Q: What is the target, and which sequences are we starting from? These are the two I have.

Target: MTKRVLFELFVEEKNVGKAINIMTLAGITGFFLHKYRGLSPDKFKNLSKEELEDIEKVYEIIRDESDKAVVIGTVVKEEKAKKIEELLKEKMNNERWTVMKIPILKVKVHRV

Starting minibinder: GVIFELKPYKDKKGEPMVNIEVTKMNGKSYSLSVSRKDYESKEAMRNALKRAVDEAEKFAKKHGESKSEAYLFLLMAIILIKQLLEAS

Predicted structure:
Amino acid sequence: MTKRVLFELFVEEKNVGKAINIMTLAGITGFFLHKYRGLSPDKFKNLSKEELEDIEKVYEIIRDESDKAVVIGTVVKEEKAKKIEELLKEKMNNERWTVMKIPILKVKVHRV
Amino acid sequence: GVIFELKPYKDKKGEPMVNIEVTKMNGKSYSLSVSRKDYESKEAMRNALKRAVDEAEKFAKKHGESKSEAYLFLLMAIILIKQLLEAS
Repeated sequence: MTKRVLFELFVEEKNVGKAINIMTLAGITGFFLHKYRGLSPDKFKNLSKEELEDIEKVYEIIRDESDKAVVIGTVVKEEKAKKIEELLKEKMNNERWTVMKIPILKVKVHRV
Repeated sequence: GVIFELKPYKDKKGEPMVNIEVTKMNGKSYSLSVSRKDYESKEAMRNALKRAVDEAEKFAKKHGESKSEAYLFLLMAIILIKQLLEAS
């Protein structure tokens, strides 16, 4: 059975169109969008170690910065995920982006 | 750019674990493993965050890289897993 992943691409709002074009060039047939908390490391550099270890304070920082980033999600085979990654490295090498790959573990499909 | 890979596995006691592997475009990587137990209490979550801070500091010292960036990505993964657990 070919392994599939939930492929989530996190980009700044200004790059959403470019990112969708890249994913479309890689051959995806559909995607979904939702907001993500877009943080820069600068939001954390002035916090003490104790503050960085406080999950509630960290959650508040993430929540307050939520409107500047977009997640573009799709479910793809690993082969296509690698193609998207290669195009991102080529075409968005100077931009901020993050990919998260989450293996899909649904197992109700049987094929003989 | 940065690539996260969540790698589920089971430890020797059969407990579900996730290895959070972060790979940068320069090929350098770091990781952190978490379990369901890390999310069962405030103290366990704090200890998971301590491990993330420590891993980020080690990575930054070894490679001359940003501690804040490495910590941010590990934190994002920890929080995402918390949200996934709560949605189930």

A: The target is MJ1245, an uncharacterized protein from Methanocaldococcus jannaschii. Its site combines an exposed strand, W97 to P103, with a mostly helical region, L39 to I62. The 88-residue binder starts with its first strand paired to the target strand and helices 2 and 3 against the helical region. All structures and binding effects described here are computed, not measured.

Q: What does I79→L do in binder helix 3?

A: I79 rests against target Y59 and I62. The change is predicted to be harmless but no help, so it is not kept. Leucine retains Y59 and loses I62, suggesting some freedom in side-chain shape here.

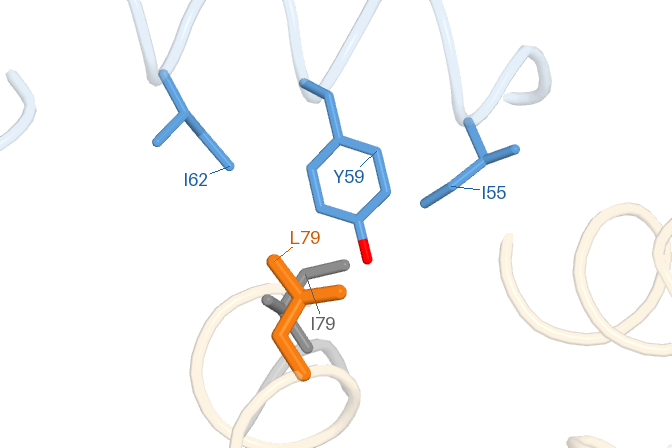
I79→L beside target I55, Y59 and I62, with the old side chain in gray, the new in orange and target residues in blue. Only one of the repeated predictions is pictured each time, with dashes for its possible hydrogen bonds; the discussion ignores those that don't recur across predictions.

Q: And its neighbor, L80→R?

A: L80 touches target M100. This mutant is expected to be a stronger binder and becomes the parent sequence. Arginine lies against target M100 and I102 and forms a salt bridge with E8, while binder L84 also reaches I102. Its long stem probably does leucine's job while its tip satisfies a nearby acid.

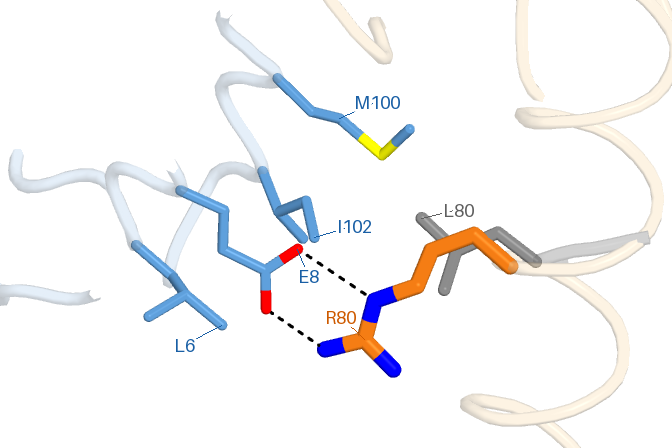
L80→R with target L6, E8, M100 and I102.

Q: What about I3→V in the binder's first strand?

A: I3 contacts target E85 and V99. The prediction is about level, and isoleucine stays. The shorter valine keeps V99 but loses E85, a contact that apparently counts for little.

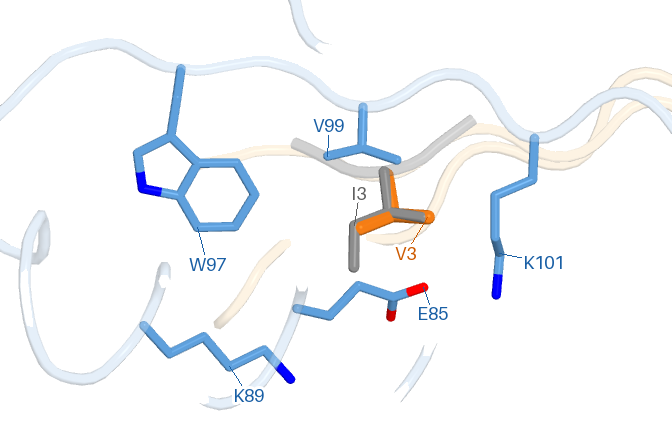
I3→V with target E85, K89, W97, V99 and K101.

Q: How does I79→F fare?

A: In the current parent sequence, I79 leans on target Y59. The mutant comes out even in the prediction and is set aside. The ring reaches target I55, V58, Y59 and I62, so broader contact need not bring a gain.

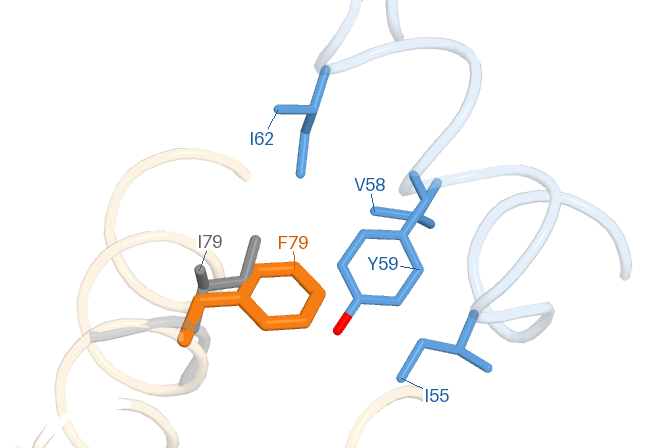
I79→F among target I55, V58, Y59 and I62.

Q: What happens with S68→Y, earlier in helix 3?

A: S68 sits against target P41 and K45. Predicted binding hardly moves, so serine remains. Tyrosine adds target F44 and a hydrogen bond to the K45 backbone, but binder R46 loses its salt bridge to target E53, possibly offsetting the gain.

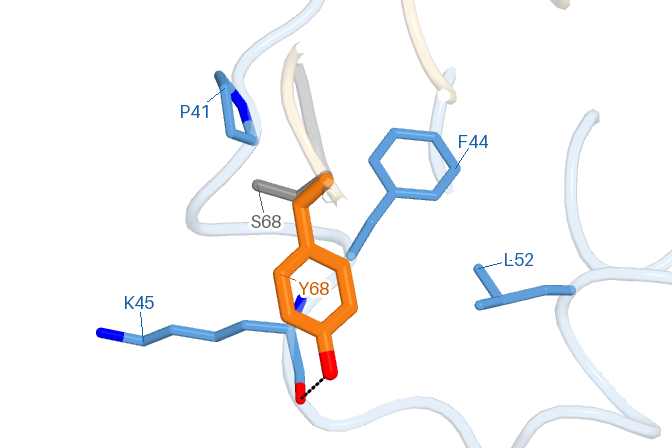
S68→Y near target P41, F44, K45 and L52.

Q: And K42→R in helix 2?

A: K42 forms a salt bridge with target E56. The mutant comes out slightly behind in the prediction and is dropped. Arginine pairs with target D54 as well as E56, but binder V53 and D54 lose hold of target K49, which may cost more than the extra bridge supplies.

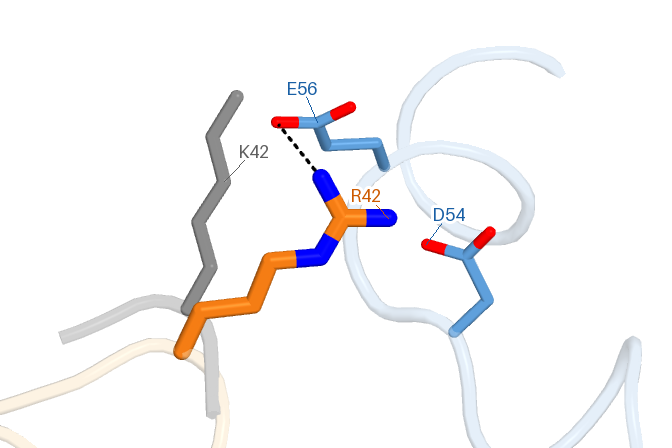
K42→R facing target D54 and E56.

Q: What does M45→I/R46→Y/E69→F do?

A: Binder M45 touches target I55, R46 bridges to target E53, and E69 meets target P41. The combination is predicted to be harmful and is not carried forward. The binder shifts: isoleucine still touches I55, tyrosine meets target K49 and L52, and phenylalanine lands on target F10 and W97. The lost bridge or the displacement may be responsible, but no single change can be blamed.

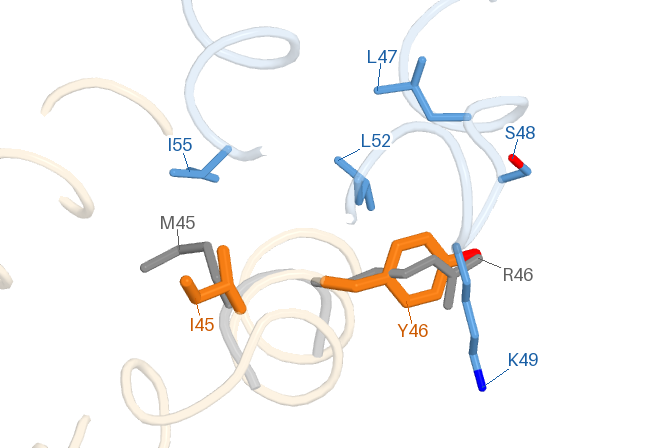
R46→Y and M45→I near target K49, L52 and I55, with the old binder overlaid on the new pose.

Q: How about K50→N/E69→M/F73→T?

A: Binder K50 touches target E53, close to the like charge of target K49. Binder E69 meets target P41, and F73 grazes target T98. This mutant is expected to be a weaker binder, so the parent sequence stands. Asparagine and threonine find no lasting contact, and methionine only brushes target E65 and R96. Binder L49 and V53 also lose contacts, suggesting that helix 2 loosens.

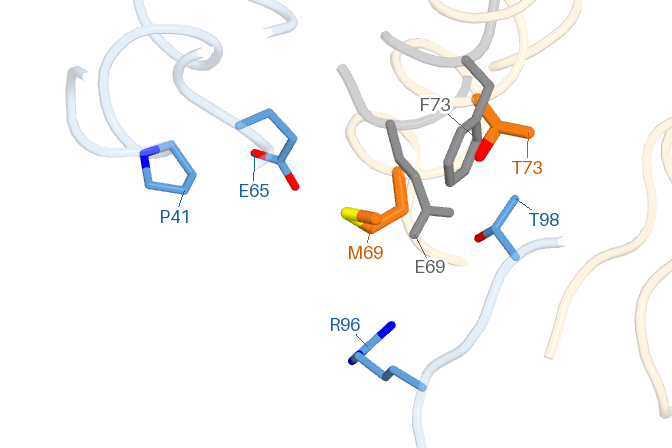
E69→M and F73→T with target P41, E65, R96 and T98.

Q: And G1→W/S68→Q/F73→H?

A: G1 skims target W97, S68 contacts target P41 and K45, and F73 lightly meets target T98. The set comes out behind in the prediction and is discarded. Tryptophan lies on target K89 and W97, glutamine keeps serine's partners, and histidine has no stable partner. Binder M25 loses those same K89 and W97 contacts, so tryptophan may merely displace it, though the changes cannot be judged separately.

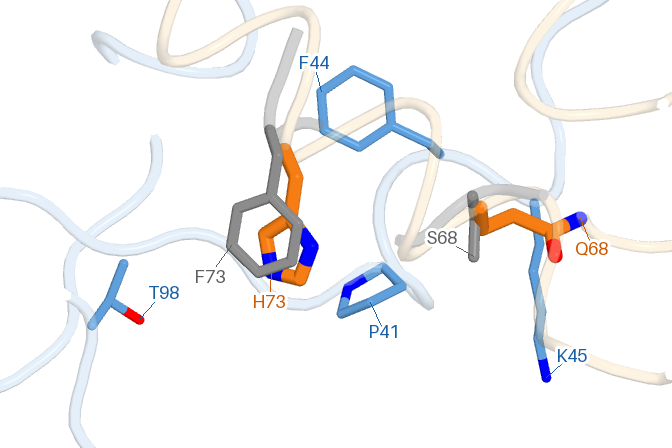
S68→Q and F73→H with target P41, F44, K45 and T98.

Q: What follows from D54→K on the binder?

A: Binder D54 forms a salt bridge with target K49. Reversing the charge is predicted to be harmless, though it is not adopted. Lysine makes no lasting target contact. The bridge seems dispensable, as surface ion pairs competing with water often are.

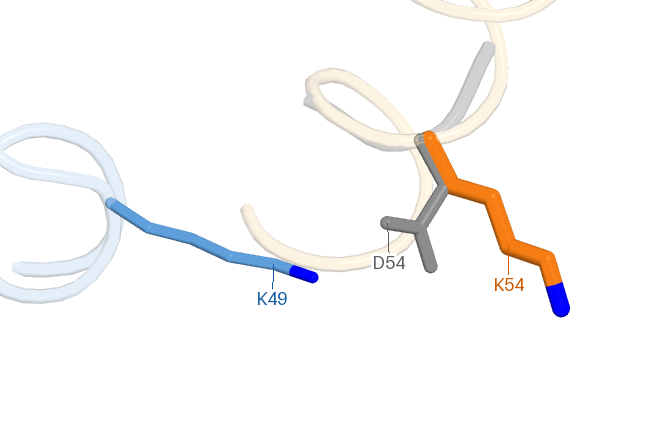
Binder D54→K opposite target K49.

Q: What about F4→E in the first strand?

A: F4 lies over target T98 and M100, and its backbone hydrogen-bonds to V99 and K101. The mutant comes out ahead in the prediction and becomes the parent sequence, with R80 retained. The binder repositions: glutamate touches target V107, while binder E5 and K7 pair their backbones with target L105 and P103. The gain may reflect this different strand pairing, since glutamate's own contact does not explain it.

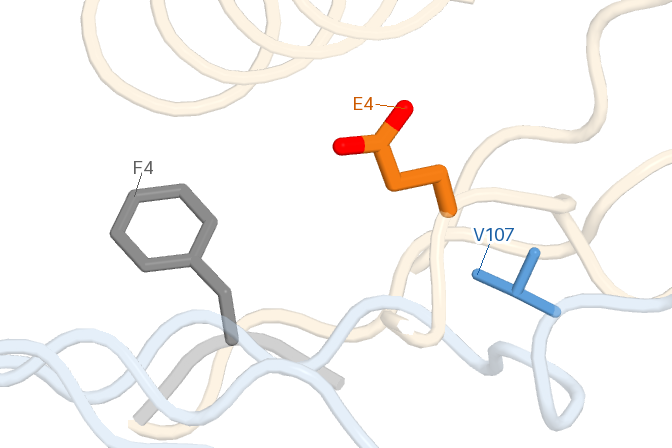
F4→E beside target V107, with the old binder overlaid on the new pose.

Q: How does A77→E in helix 3 turn out?

A: A77 sits against target M100. This mutant is expected to be a far weaker binder and is rejected. It cannot be placed reliably on the target, so its contacts are unknown. Plausibly, a spot that suits a methyl group cannot take a larger, charged side chain, particularly near target E8.

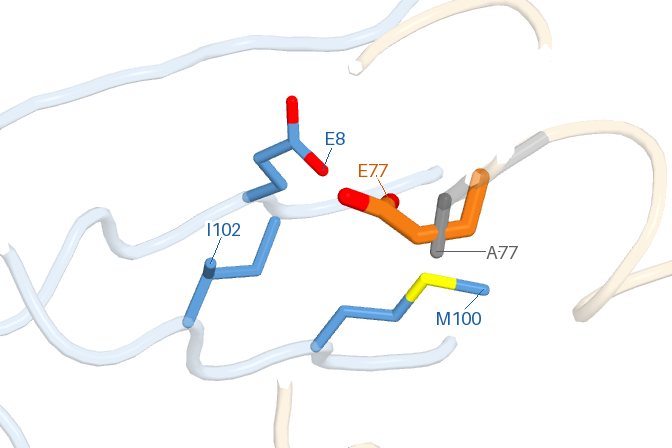
A77→E with target E8, M100 and I102.

Q: And K50→R/V53→I/F73→M?

A: K50 contacts target E53, V53 meets target K49 and L52, and F73 now rests on target F10 and T98. Together the changes are predicted to be harmful, and the parent sequence is unchanged. Arginine gains a salt bridge to E53, isoleucine also reaches E53, and methionine keeps the ring's partners. These local contacts do not explain the decline, although the binder also loses its backbone pairing with target L105 and P103.

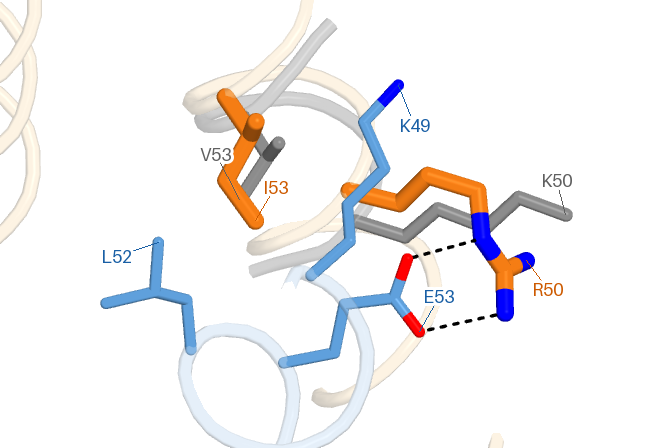
V53→I and K50→R against target K49, L52 and E53.

Q: What does S68→W do?

A: Here S68 touches target P41, F44 and K45 and hydrogen-bonds to the P41 backbone. Expected binding is about the same, so serine stays. Tryptophan gives up that bond and adds target L52, while the first strand's pairing rearranges. As with tyrosine, there seems to be room for bulk but no reward.

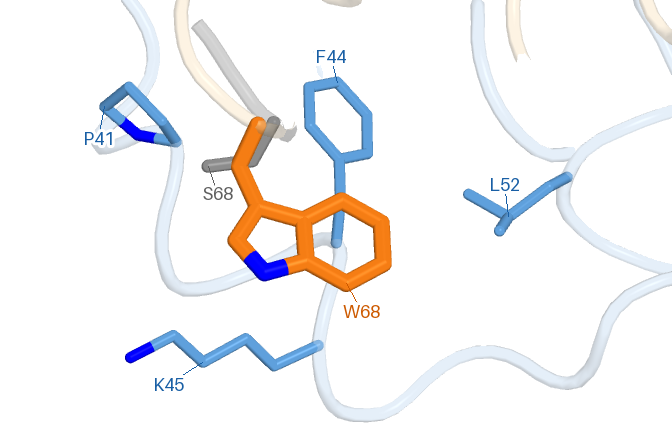
S68→W near target P41, F44, K45 and L52.

Q: What about I3→V/L72→N/F73→N?

A: I3 only brushes target K106 and V107. L72 nestles against target L39, P41 and F44, and F73 against target F10 and T98. The mutant falls far behind in the prediction and is dropped. No dependable bound arrangement emerges. Putting polar amides against these largely nonpolar patches is the likeliest cause, since I3→V alone is tolerated, albeit in the earlier pose.

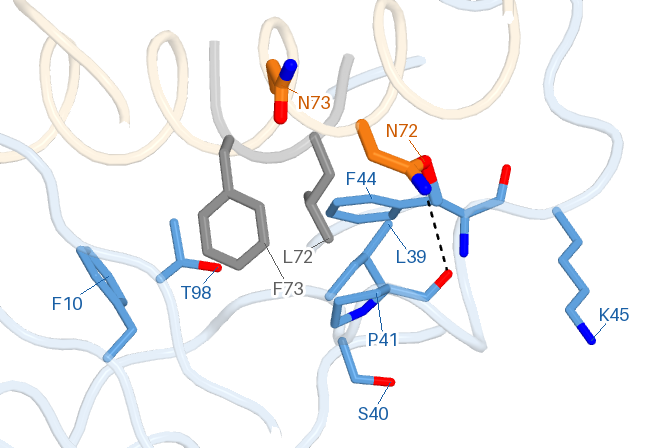
L72→N and F73→N with target residues including F10, L39, P41, F44 and T98.

Q: And T23→S in the binder's second strand?

A: In this pose, T23 pairs its backbone with target V99. The change is predicted to be harmful, so threonine remains. Serine keeps the pairing and adds a hydrogen bond to target E85, but the first strand trades target L105 and P103 for H110 and V112. Threonine's branching favors strands and may help steady the sheet.

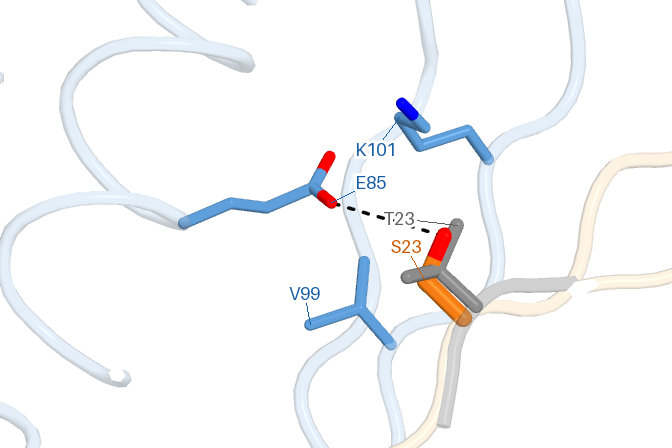
T23→S with target E85, V99 and K101.

Q: How does V2→H/E4→I/K50→R fare?

A: V2 and E4 both touch target V107, and K50 touches target E53. This mutant is expected to be a far stronger binder and becomes the parent sequence. The first strand returns to its original alignment, with H2 backbone-bonded to target W97 and V99, and I4 to target V99 and K101. Isoleucine covers target T98 and M100, and arginine forms a salt bridge with E53. A branched, nonpolar residue plausibly suits this strand pairing, but the credit belongs to the whole set.

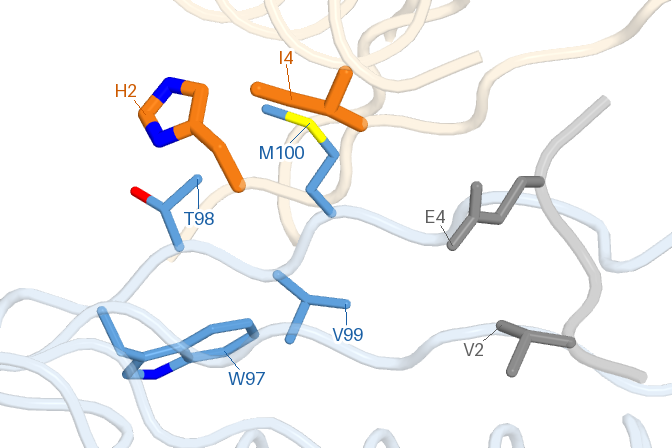
E4→I and V2→H along target W97, T98, V99 and M100, with the old binder overlaid on the new pose.

Q: What happens with R50→K/E55→K/S68→F?

A: R50 bridges to target E53, binder E55 has no regular target partner, and S68 meets target P41 and K45. The prediction is essentially a tie, and the changes are not kept. K50 still touches E53 but loses the bridge and sits near target K49, K55 stays unengaged, and phenylalanine adds target F44 and L52. Either the bridge matters little or the ring compensates for it.

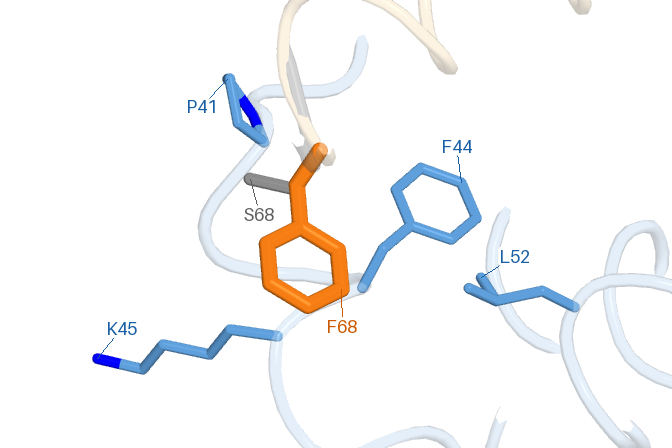
S68→F near target P41, F44, K45 and L52.

Q: Which design is best overall?

A: The one carrying V2→H/F4→I/K50→R/L80→R, which comes out far ahead of the start in the prediction and has a confidently modelled interface.

Its sequence is: GHIIELKPYKDKKGEPMVNIEVTKMNGKSYSLSVSRKDYESKEAMRNALRRAVDEAEKFAKKHGESKSEAYLFLLMAIIRIKQLLEAS

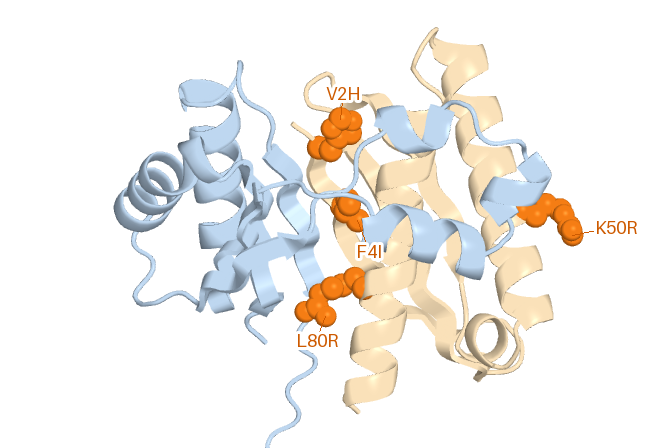
The final complex, with the target pale blue, the binder pale orange and side chains that differ from the start as orange spheres.

Q: What does this target want from a binder?

A: The predictions favor backbone pairing of binder positions 2, 4 and 6 with target W97, V99 and K101. The best version has histidine at 2 and isoleucine at 4, over target T98 and M100, though neither is tested alone. At binder position 80 they favor arginine, which combines nonpolar contact with a bridge to target E8.

Elsewhere on helix 3, they favor hydrophobic L72 and F73 and a small A77, with Y71 and L75 retained against target F44. Position 79 accepts several nonpolar side chains, and aromatic rings at 68 bring no evident benefit. On helix 2, M45, L49 and V53 meet the target between K49 and I55, and R50 pairs with target E53, although added salt bridges on this helix do not reliably help.

The predictions argue most strongly against glutamate at binder position 77 and asparagines at 72 and 73 together. They also disfavor serine at 23 in the shifted pose, and give no reason to prefer a side chain simply because it touches more of the target.